# A helical minibinder against an Actinomycetes DUF4440 protein

The target was a DUF4440 domain-containing protein from Actinomycetes: MSTTEQQNTATDGPPAVQAIARITEAWANNDASAFASVFTEDATMILPGVYVKGREAIAEFMSKGYAGPYRGTRVTGTPVDVRVIGDDLTIVVTEGGVLMPGETEPDVSRRIKATWVVVRRGKSDWQLAAYHNAPAEQSA

The starting design was a 64-residue minibinder: SLEDTRRELLKRLVILSYNLLHARRTIKYSGDQGAVAEGKRAAASLERQIAVVKRQLAEVAAMQ

Here is the predicted structure of the unmutated complex.
């Protein structure tokens, strides 16, 4: 095994895991440009109360996040369902959330479920066309 | 059906591959030697399980 394989499984794993690996690594580095690069140029990102369209807008949104409420945080996203549709489309559902510094699991108030729509843009090039999350638990 | 079997194998591959990613990150980044040792054992087991699932997927593909 080479040391390159231990740094990132983006080239070795299924498209769903590649997308998750790149997003979670970018977030751990609080790197908005790297985060946005996972998305297609015209991708959508929907979070509670938030709708962002386009890779550039996603980069800007995340840059502000990492300068403010997301600073120093990491994220988790554990796959709980996967559907492969033809040769060019994978839909993955994850459970997870934002990890504050020192946390190994997200607090209940920050737990989410998310749908990731991962599309093939080239022979080995898979990108996130849409990301949509919602709170895992309904607040009263 | 054969397509249902393929879909379940692909789901299993994703879950195993995600768990392997997690184990490898623990090995690389944890300062806790117990966690690193457990991560190494988990990674070895996951690699074997992934190899089995990949073989099963190849067998399903050969039937189509």
């Amino acid at each position: 095994m080479s040391t390159t394989e231990q740094q990132n499984t983006a080239t070795d794993g299924p498209p769903a895991v590649q997308a998750i690996a790149r997003i979670t690594e970018a977030w751990a580095n609080n790197d908005a440009s790297a985060f946005a690069s996972v998305f297609t140029e015209d991708a959508t990102m929907i979070l509670p109360g938030v709708y962002v369209k386009g890779r550039e807008a996603i980069a800007e949104f995340m840059s502000k996040g990492y300068a403010g409420p997301y600073r120093g945080t990491r994220v988790t996203g554990t796959p709980v369902d996967v559907r492969v549709i033809g040769d060019d489309l994978t839909i993955v559902v994850t459970e997870g959330g934002v990890l504050m510094p020192g946390e190994t699991e997200p607090d209940v108030s920050r737990r989410i479920k998310a749908t990731w729509v991962v599309v093939r843009r080239g022979k080995s090039d898979w990108q996130l066309a849409a990301y949509h999350n919602a709170p895992a638990e309904q607040s009263a | 059906s054969l397509e249902d079997t393929r879909r379940e194998l692909l789901k299993r591959l994703v879950i195993l591959s995600y768990n392997l990613l997690h184990a490898r990150r623990t090995i690389k980044y944890s300062g806790d030697q117990g966690a690193v040792a457990e991560g190494k054992r988990a990674a070895a087991s996951l690699e074997r399980q992934i190899a089995v699932v990949k073989r099963q997927l190849a067998e399903v593909a050969a039937m189509q």

The site lay where a target helix, carrying V17, I20, A21 and T24, ran alongside strands bearing P79, V82 and V84. The binder's first helix covered it, with L10, L13, V14, S17, Y18, L21 and R25 facing the target. All structures and outcomes here came from computation on predicted complexes, and none was measured. Each candidate was made by mutating the incumbent, the best binder so far, and was compared with it.

## The binding helix and the loop beyond it

S30D scored level with the starting design, which remained the incumbent. Neither serine nor aspartate at this loop position made a lasting contact with the target, so the added charge had no evident partner.

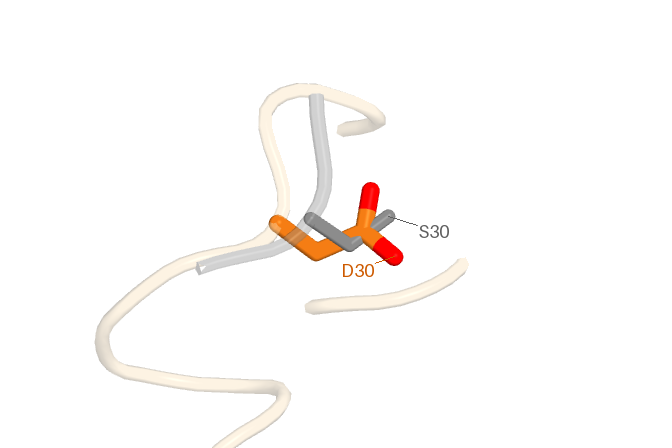
S30D, with the old side chain gray and the new one orange; target residues, blue in close-ups, are too distant to appear here. These views use one predicted model apiece and draw its polar contacts as dashes; the text goes by what most predictions agree on, which may be fewer bonds.

K11D/R25L/Y29V scored far below the incumbent. Of these first-helix residues, R25 had hydrogen-bonded to target T24 and the A21 backbone, while binder K11 had only grazed the strand and Y29 had no steady partner. The mutant could not be placed reliably, leaving no new contacts to explain the drop.

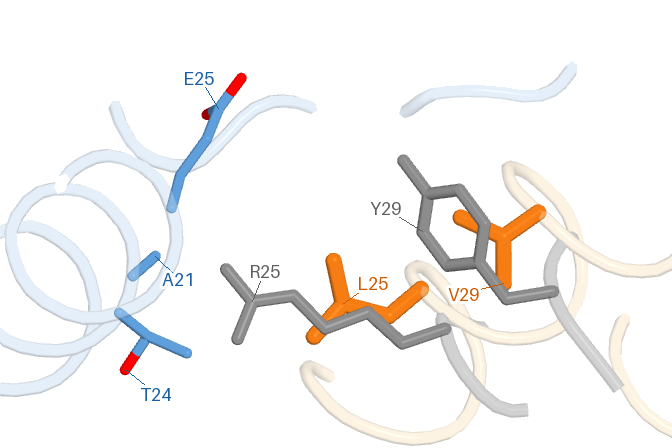
R25L and Y29V near target A21, T24 and E25.

K11R/V14A/R25P also fell far below, and its position on the target was uncertain. Binder V14 had nestled among target P14, A16, P79 and V82. Alanine would fill less of that space, and proline tends to break a helix, so either could have contributed.

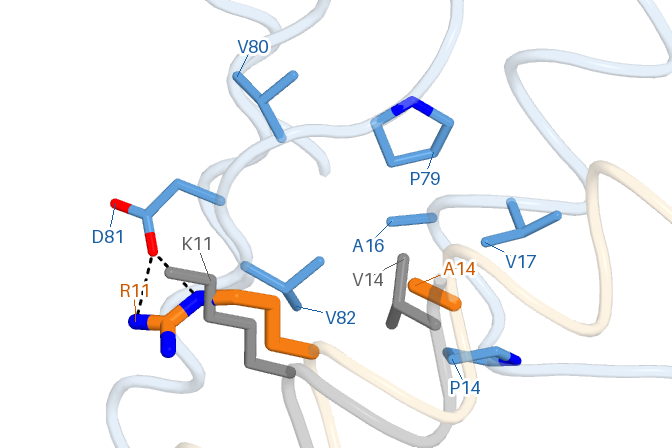
V14A and K11R, with target P14, V17, P79 and V82.

Y18F scored below the incumbent. Removing the hydroxyl cost the hydrogen bond to target T78, and the binder shifted so that the ring left target G77 and reached V92 and T94. The hydroxyl apparently offered something that extra packing did not replace, though the movement made it hard to blame that particular bond.

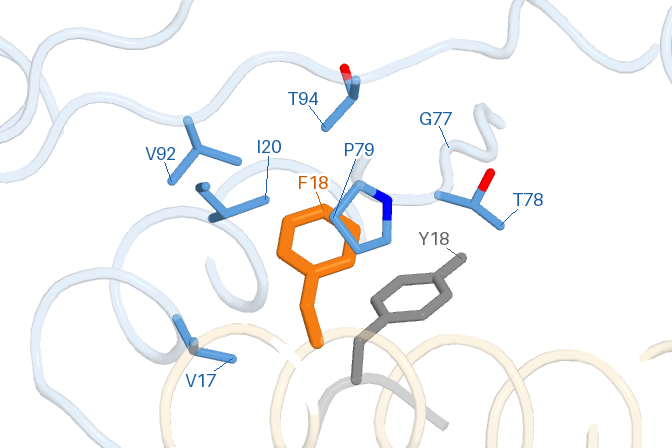
Y18F among target I20, G77, T78, P79, V92 and T94.

R25E scored above the starting design and became the incumbent. The glutamate gave up arginine's hydrogen bonds, lay against target T24 and formed a salt bridge with target R74, a neighbor that probably suited it better than it suited another positive charge. In the shifted pose, binder I15 met target V82, and binder Y18 reached target V92 and T94. The tyrosine lost its bond to target T78, which was evidently dispensable in this arrangement.

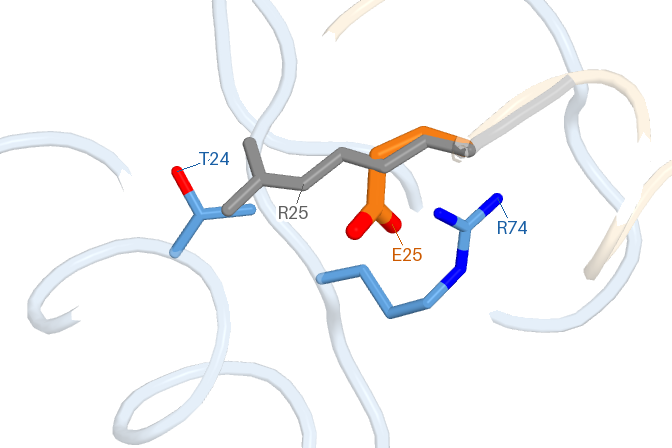
R25E beside target T24 and R74, with the old binder laid onto the new pose.

R6K/N19K/L21V landed far below the new incumbent. Binder K6 did not keep arginine's salt bridge to target D87, although K19 still touched target P79. Leucine at 21 had covered target I20 and A21, whereas the shorter valine merely brushed target V17. Binder E25 also lost its bridge to target R74, so the cost may have been spread along the helix.

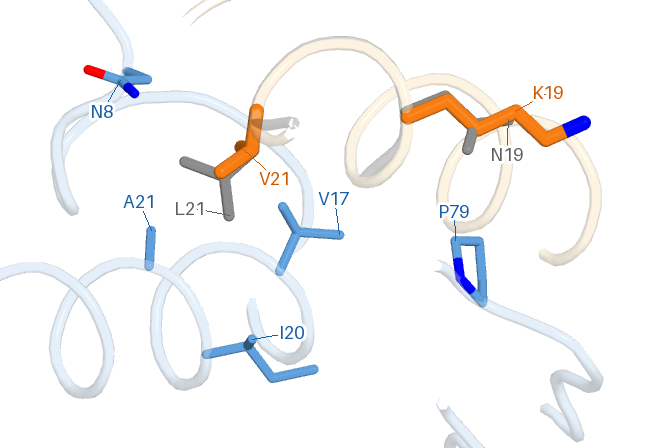
L21V and N19K, with target V17, I20, A21 and P79.

## The polar rim and outlying positions

L13Y/E25H/S30D scored above the incumbent, and all three mutations were carried forward. Binder Y13 extended the packing on target P14 to G13. Binder H25 stayed on target T24 and hydrogen-bonded to R74, while the salt bridge to that arginine passed to binder D30, which also bonded to target T104.

Nearby, binder K28 and Y29 engaged the target's E25, and binder H22 bonded to the target G77 backbone. S30D had made no difference alone, so its new contacts presumably depended on the altered pose or neighbors. No single mutation could be credited with the gain.

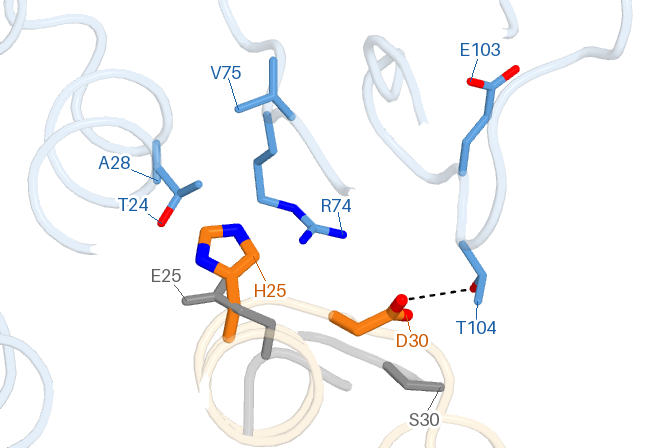
E25H and S30D, with target T24, R74, E103 and T104.

With K28F, the candidate dropped far below the incumbent. The lysine, late in the first helix, had formed a salt bridge with target E25, and phenylalanine found no stable partner. The binder moved, taking its I15 off target V82 and its Y18 off target V92 and T94. This suggested that a charge pair at the rim helped seat the hydrophobic center.

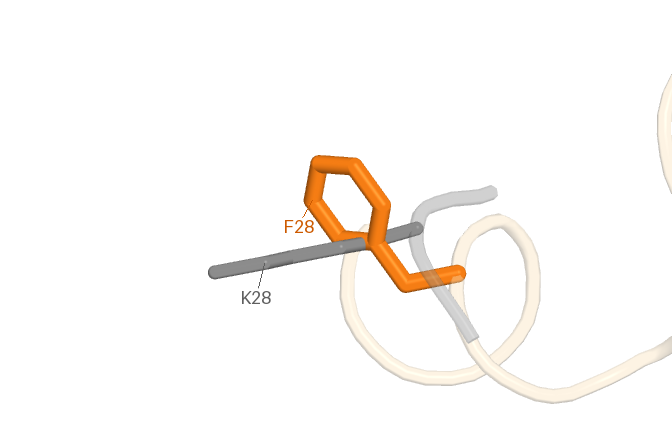
K28F, with the old binder laid onto the new pose and no target residue near enough to draw.

M63R scored about even with the incumbent and was not kept. Neither side chain engaged the target from the end of the second helix. Elsewhere, binder K54 gained a salt bridge to target D12 and binder H22 lost its bond to target G77, with no clear net effect.

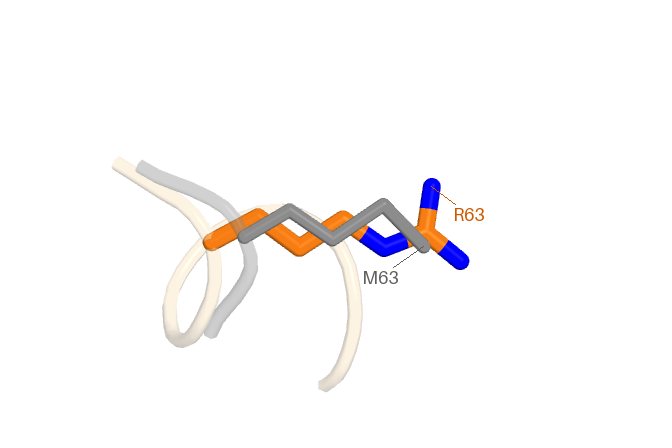
M63R, with no target residue within drawing distance.

R24F came in below the incumbent. The ring kept arginine's contact with target T9 and added Q6, but binder Y29 stopped packing against target E25, and binder D30 lost its polar bonds to target R74 and T104. The extra contact near the target's N terminus seemed a poor exchange for those at the rim.

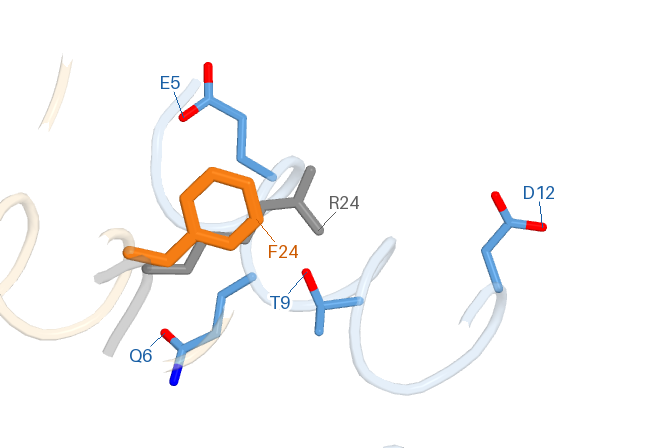
R24F near target E5, Q6, T9 and D12.

## The center of the binding face

Y18F/L21K/D32F scored far below the incumbent. Binder F18 retained most of tyrosine's packing, but K21 touched only target A21, where leucine had also covered V17 and I20. In the binder's loop, F32 lost a marginal contact with target T104, and binder I15, N19 and H22 all lost contacts along the strands. A charge on the hydrophobic patch was a plausible cause, although Y18F had already been unfavorable alone.

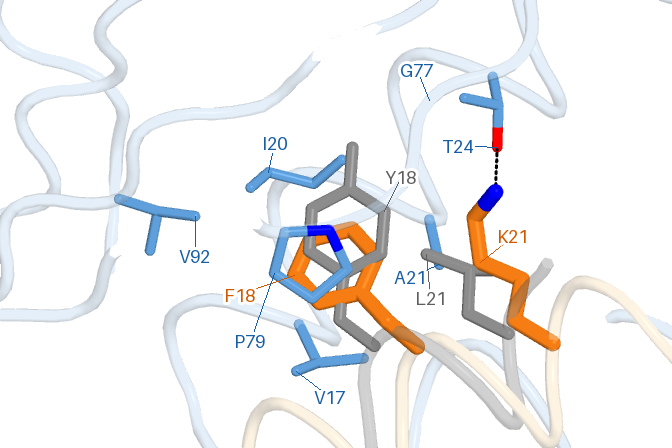
Y18F and L21K, with target V17, I20, A21, P79 and V92.

Y18H/R24H/A35S ended far below as well, without a dependable model of the complex. Binder Y18 had sat among target I20, G77, P79, V92 and T94, a surface that the smaller, more polar histidine might fill poorly. Binder R24 had touched target T9, and A35 on the second helix had skimmed target T104, but their share of the loss was unknown.

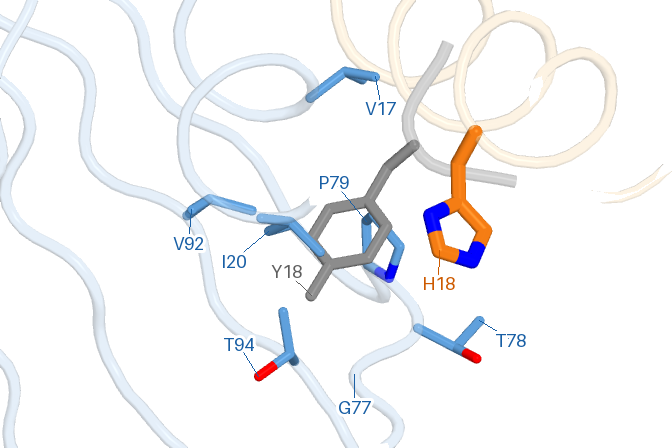
Y18H, with target I20, G77, P79, V92 and T94.

S17E/L21Y/R24Q likewise scored far below the incumbent. Binder E17 kept target P14 but lost V17, while binder Q24 stayed on target T9. The tyrosine at 21 left target V17 and I20, reaching A10 and hydrogen-bonding to E25 instead. The pose shifted and binder Y18 lost target V92, as though the larger side chains could not lie close against the target helix.

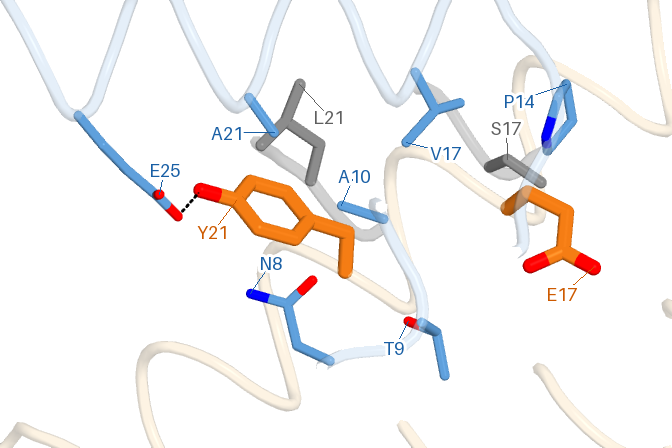
L21Y and S17E, with target A10, P14, V17, A21 and E25.

I15M/L21V/H25F placed below the incumbent. Binder M15 touched target P79 as well as V82, but binder V21 held only target A21. The phenylalanine at 25 lay on target T24 and E25 without histidine's bond to R74. A new salt bridge from binder K11 to target D81 apparently did not offset the losses, which included binder Y18's contact with target V92.

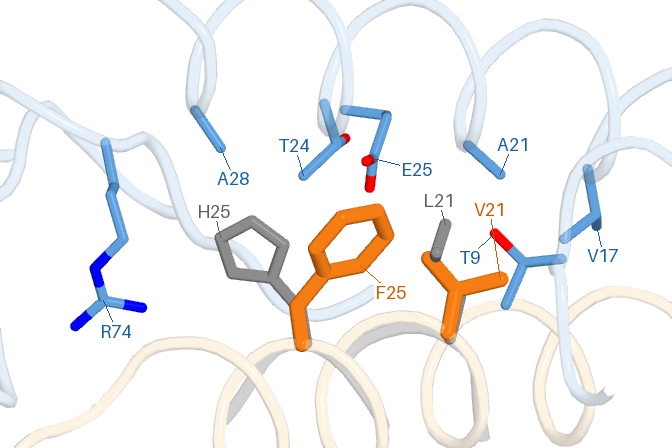
H25F and L21V, with target V17, A21, T24, E25 and R74.

Y18F/L21Y/H22Q put the candidate far below the incumbent. Binder H22 had hydrogen-bonded to target T76 and the G77 backbone while resting on T78, and glutamine kept none of this. In the altered pose, binder F18 lost target V92 and T94, and binder Y21 again exchanged target V17 and I20 for a bond to E25. Any of these changes could have mattered.

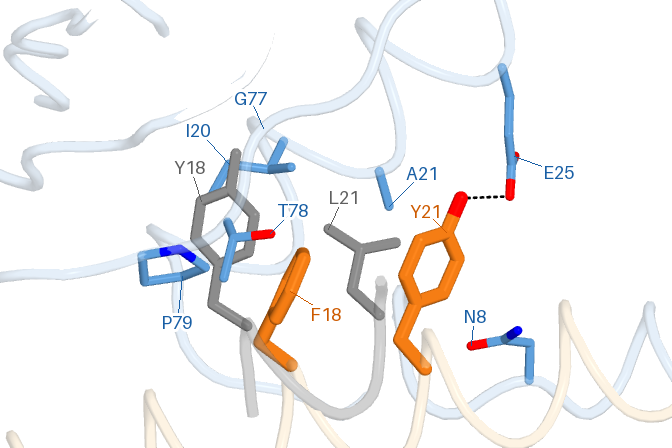
Y18F and L21Y, with target I20, A21, E25, T78 and P79.

L10R/L21Q/K28P also scored far below. Binder R10 still lay against target V84, but Q21 made only glancing contact with the patch leucine had covered. Proline removed the salt bridge to target E25 and may have distorted the binder helix. As with K28F, the pose moved and binder Y18 withdrew from target V92 and T94, consistent with an anchoring role for the lysine.

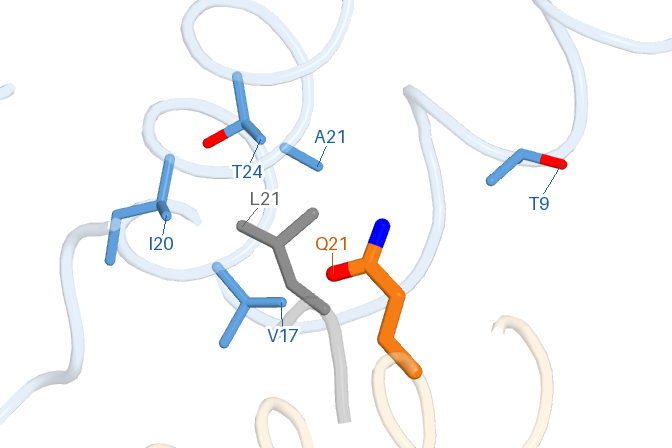
L21Q opposite target V17, I20, A21 and T24.

## The flanks of the binding face

K11E/H25M/M63R scored above the incumbent and replaced it. Where lysine had touched only target V82, binder E11 lay along V82, R83 and V84 and hydrogen-bonded to the V84 backbone. A carboxylate can accept a bond from a backbone amide, and target R83 may also have favored its charge.

Binder M25 kept target T24 but released R74, so a bond from this position to the arginine appeared optional. Binder R63 remained out of contact and had been neutral alone, which pointed to the other two mutations without separating them.

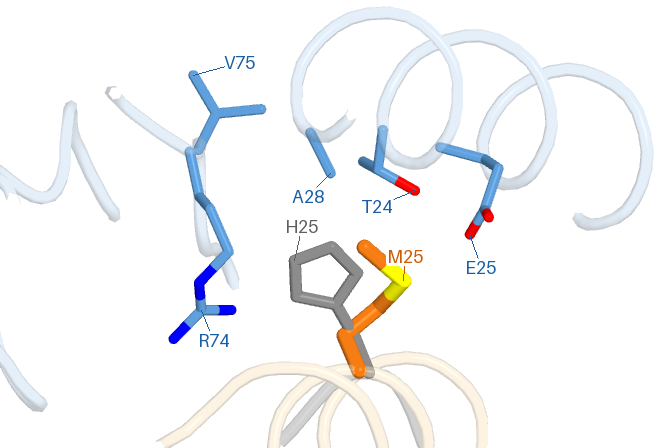
H25M, with target T24, E25, A28 and R74.

E11A/V14A/A35L fell far below this incumbent. Binder A11 lost the glutamate's hold on the strand, and A14 scarcely reached target P14, V17 and V82, against which valine had packed. Binder L35 only skimmed target T104, as alanine had. Binder I15, S17 and Y18 also lost contacts, suggesting that the two truncations loosened the surrounding face.

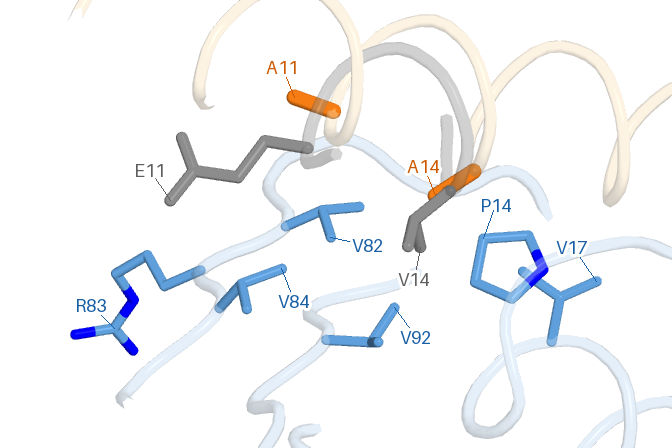
V14A and E11A, with target P14, V17, V82, R83 and V84.

Y29Q scored far below the incumbent. At the end of the first helix, tyrosine had spread across target E25, A28 and R74 and hydrogen-bonded to E25. Glutamine engaged only target R74, and binder V14, I15 and L21 each lost some packing. Its hydrogen bond to the arginine seemed unable to replace a broad ring with a polar tip.

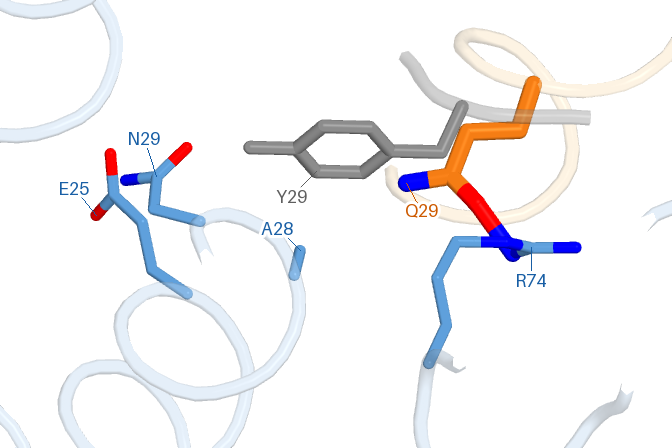
Y29Q beside target E25, A28, N29 and R74.

## The interface as a whole

The best design carried K11E/L13Y/R25M/S30D/M63R and scored far above the start, with a confidently predicted interface: SLEDTRRELLERYVILSYNLLHARMTIKYDGDQGAVAEGKRAAASLERQIAVVKRQLAEVAARQ

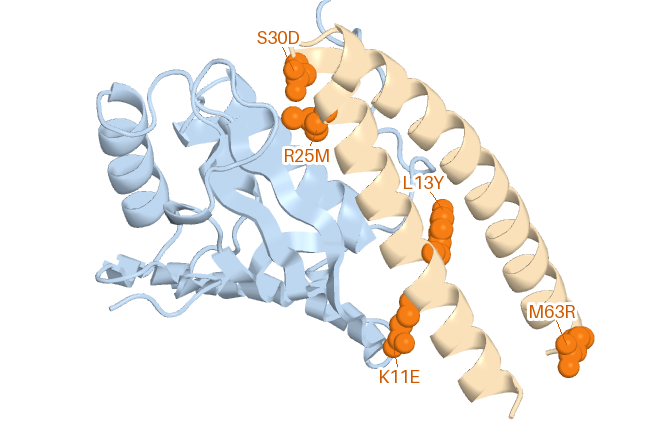
The final complex, with the target pale blue, the binder pale orange and side chains that differ from the start as orange spheres.

The predictions favored a helix with a closely fitted, mostly hydrophobic center. Binder Y18 spanned target I20 and the strands, and tyrosine was preferred to phenylalanine there. Binder L21 covered target I20 and A21, while L10, Y13, V14, I15 and a small S17 continued the binder's face toward target P14, V82 and V84. Binder N19 and H22 lined the strand, the latter bonding to target T76. Every candidate that replaced binder V14, S17, L21 or H22 scored lower, though always with other mutations present.

On the flanks, predicted binding favored matched polar groups. At one end, binder R6 paired with target D87 and binder E11 bonded to the target V84 backbone. At the other, binder K28 and Y29 held target E25, and binder D30 met target R74 and T104. Single mutations gave the strongest support to the positive charge at binder position 28 and the tyrosine at 29. Position 25 was more permissive, with glutamate, histidine and methionine each resting on target T24 in an improved design.

The predictions argued against arginine at binder position 25, phenylalanine at 24 or 28, and glutamine at 29. With less certainty, they also disfavored proline in the binding helix, alanine at 11 or 14, and shorter, polar or aromatic replacements for the leucine at 21.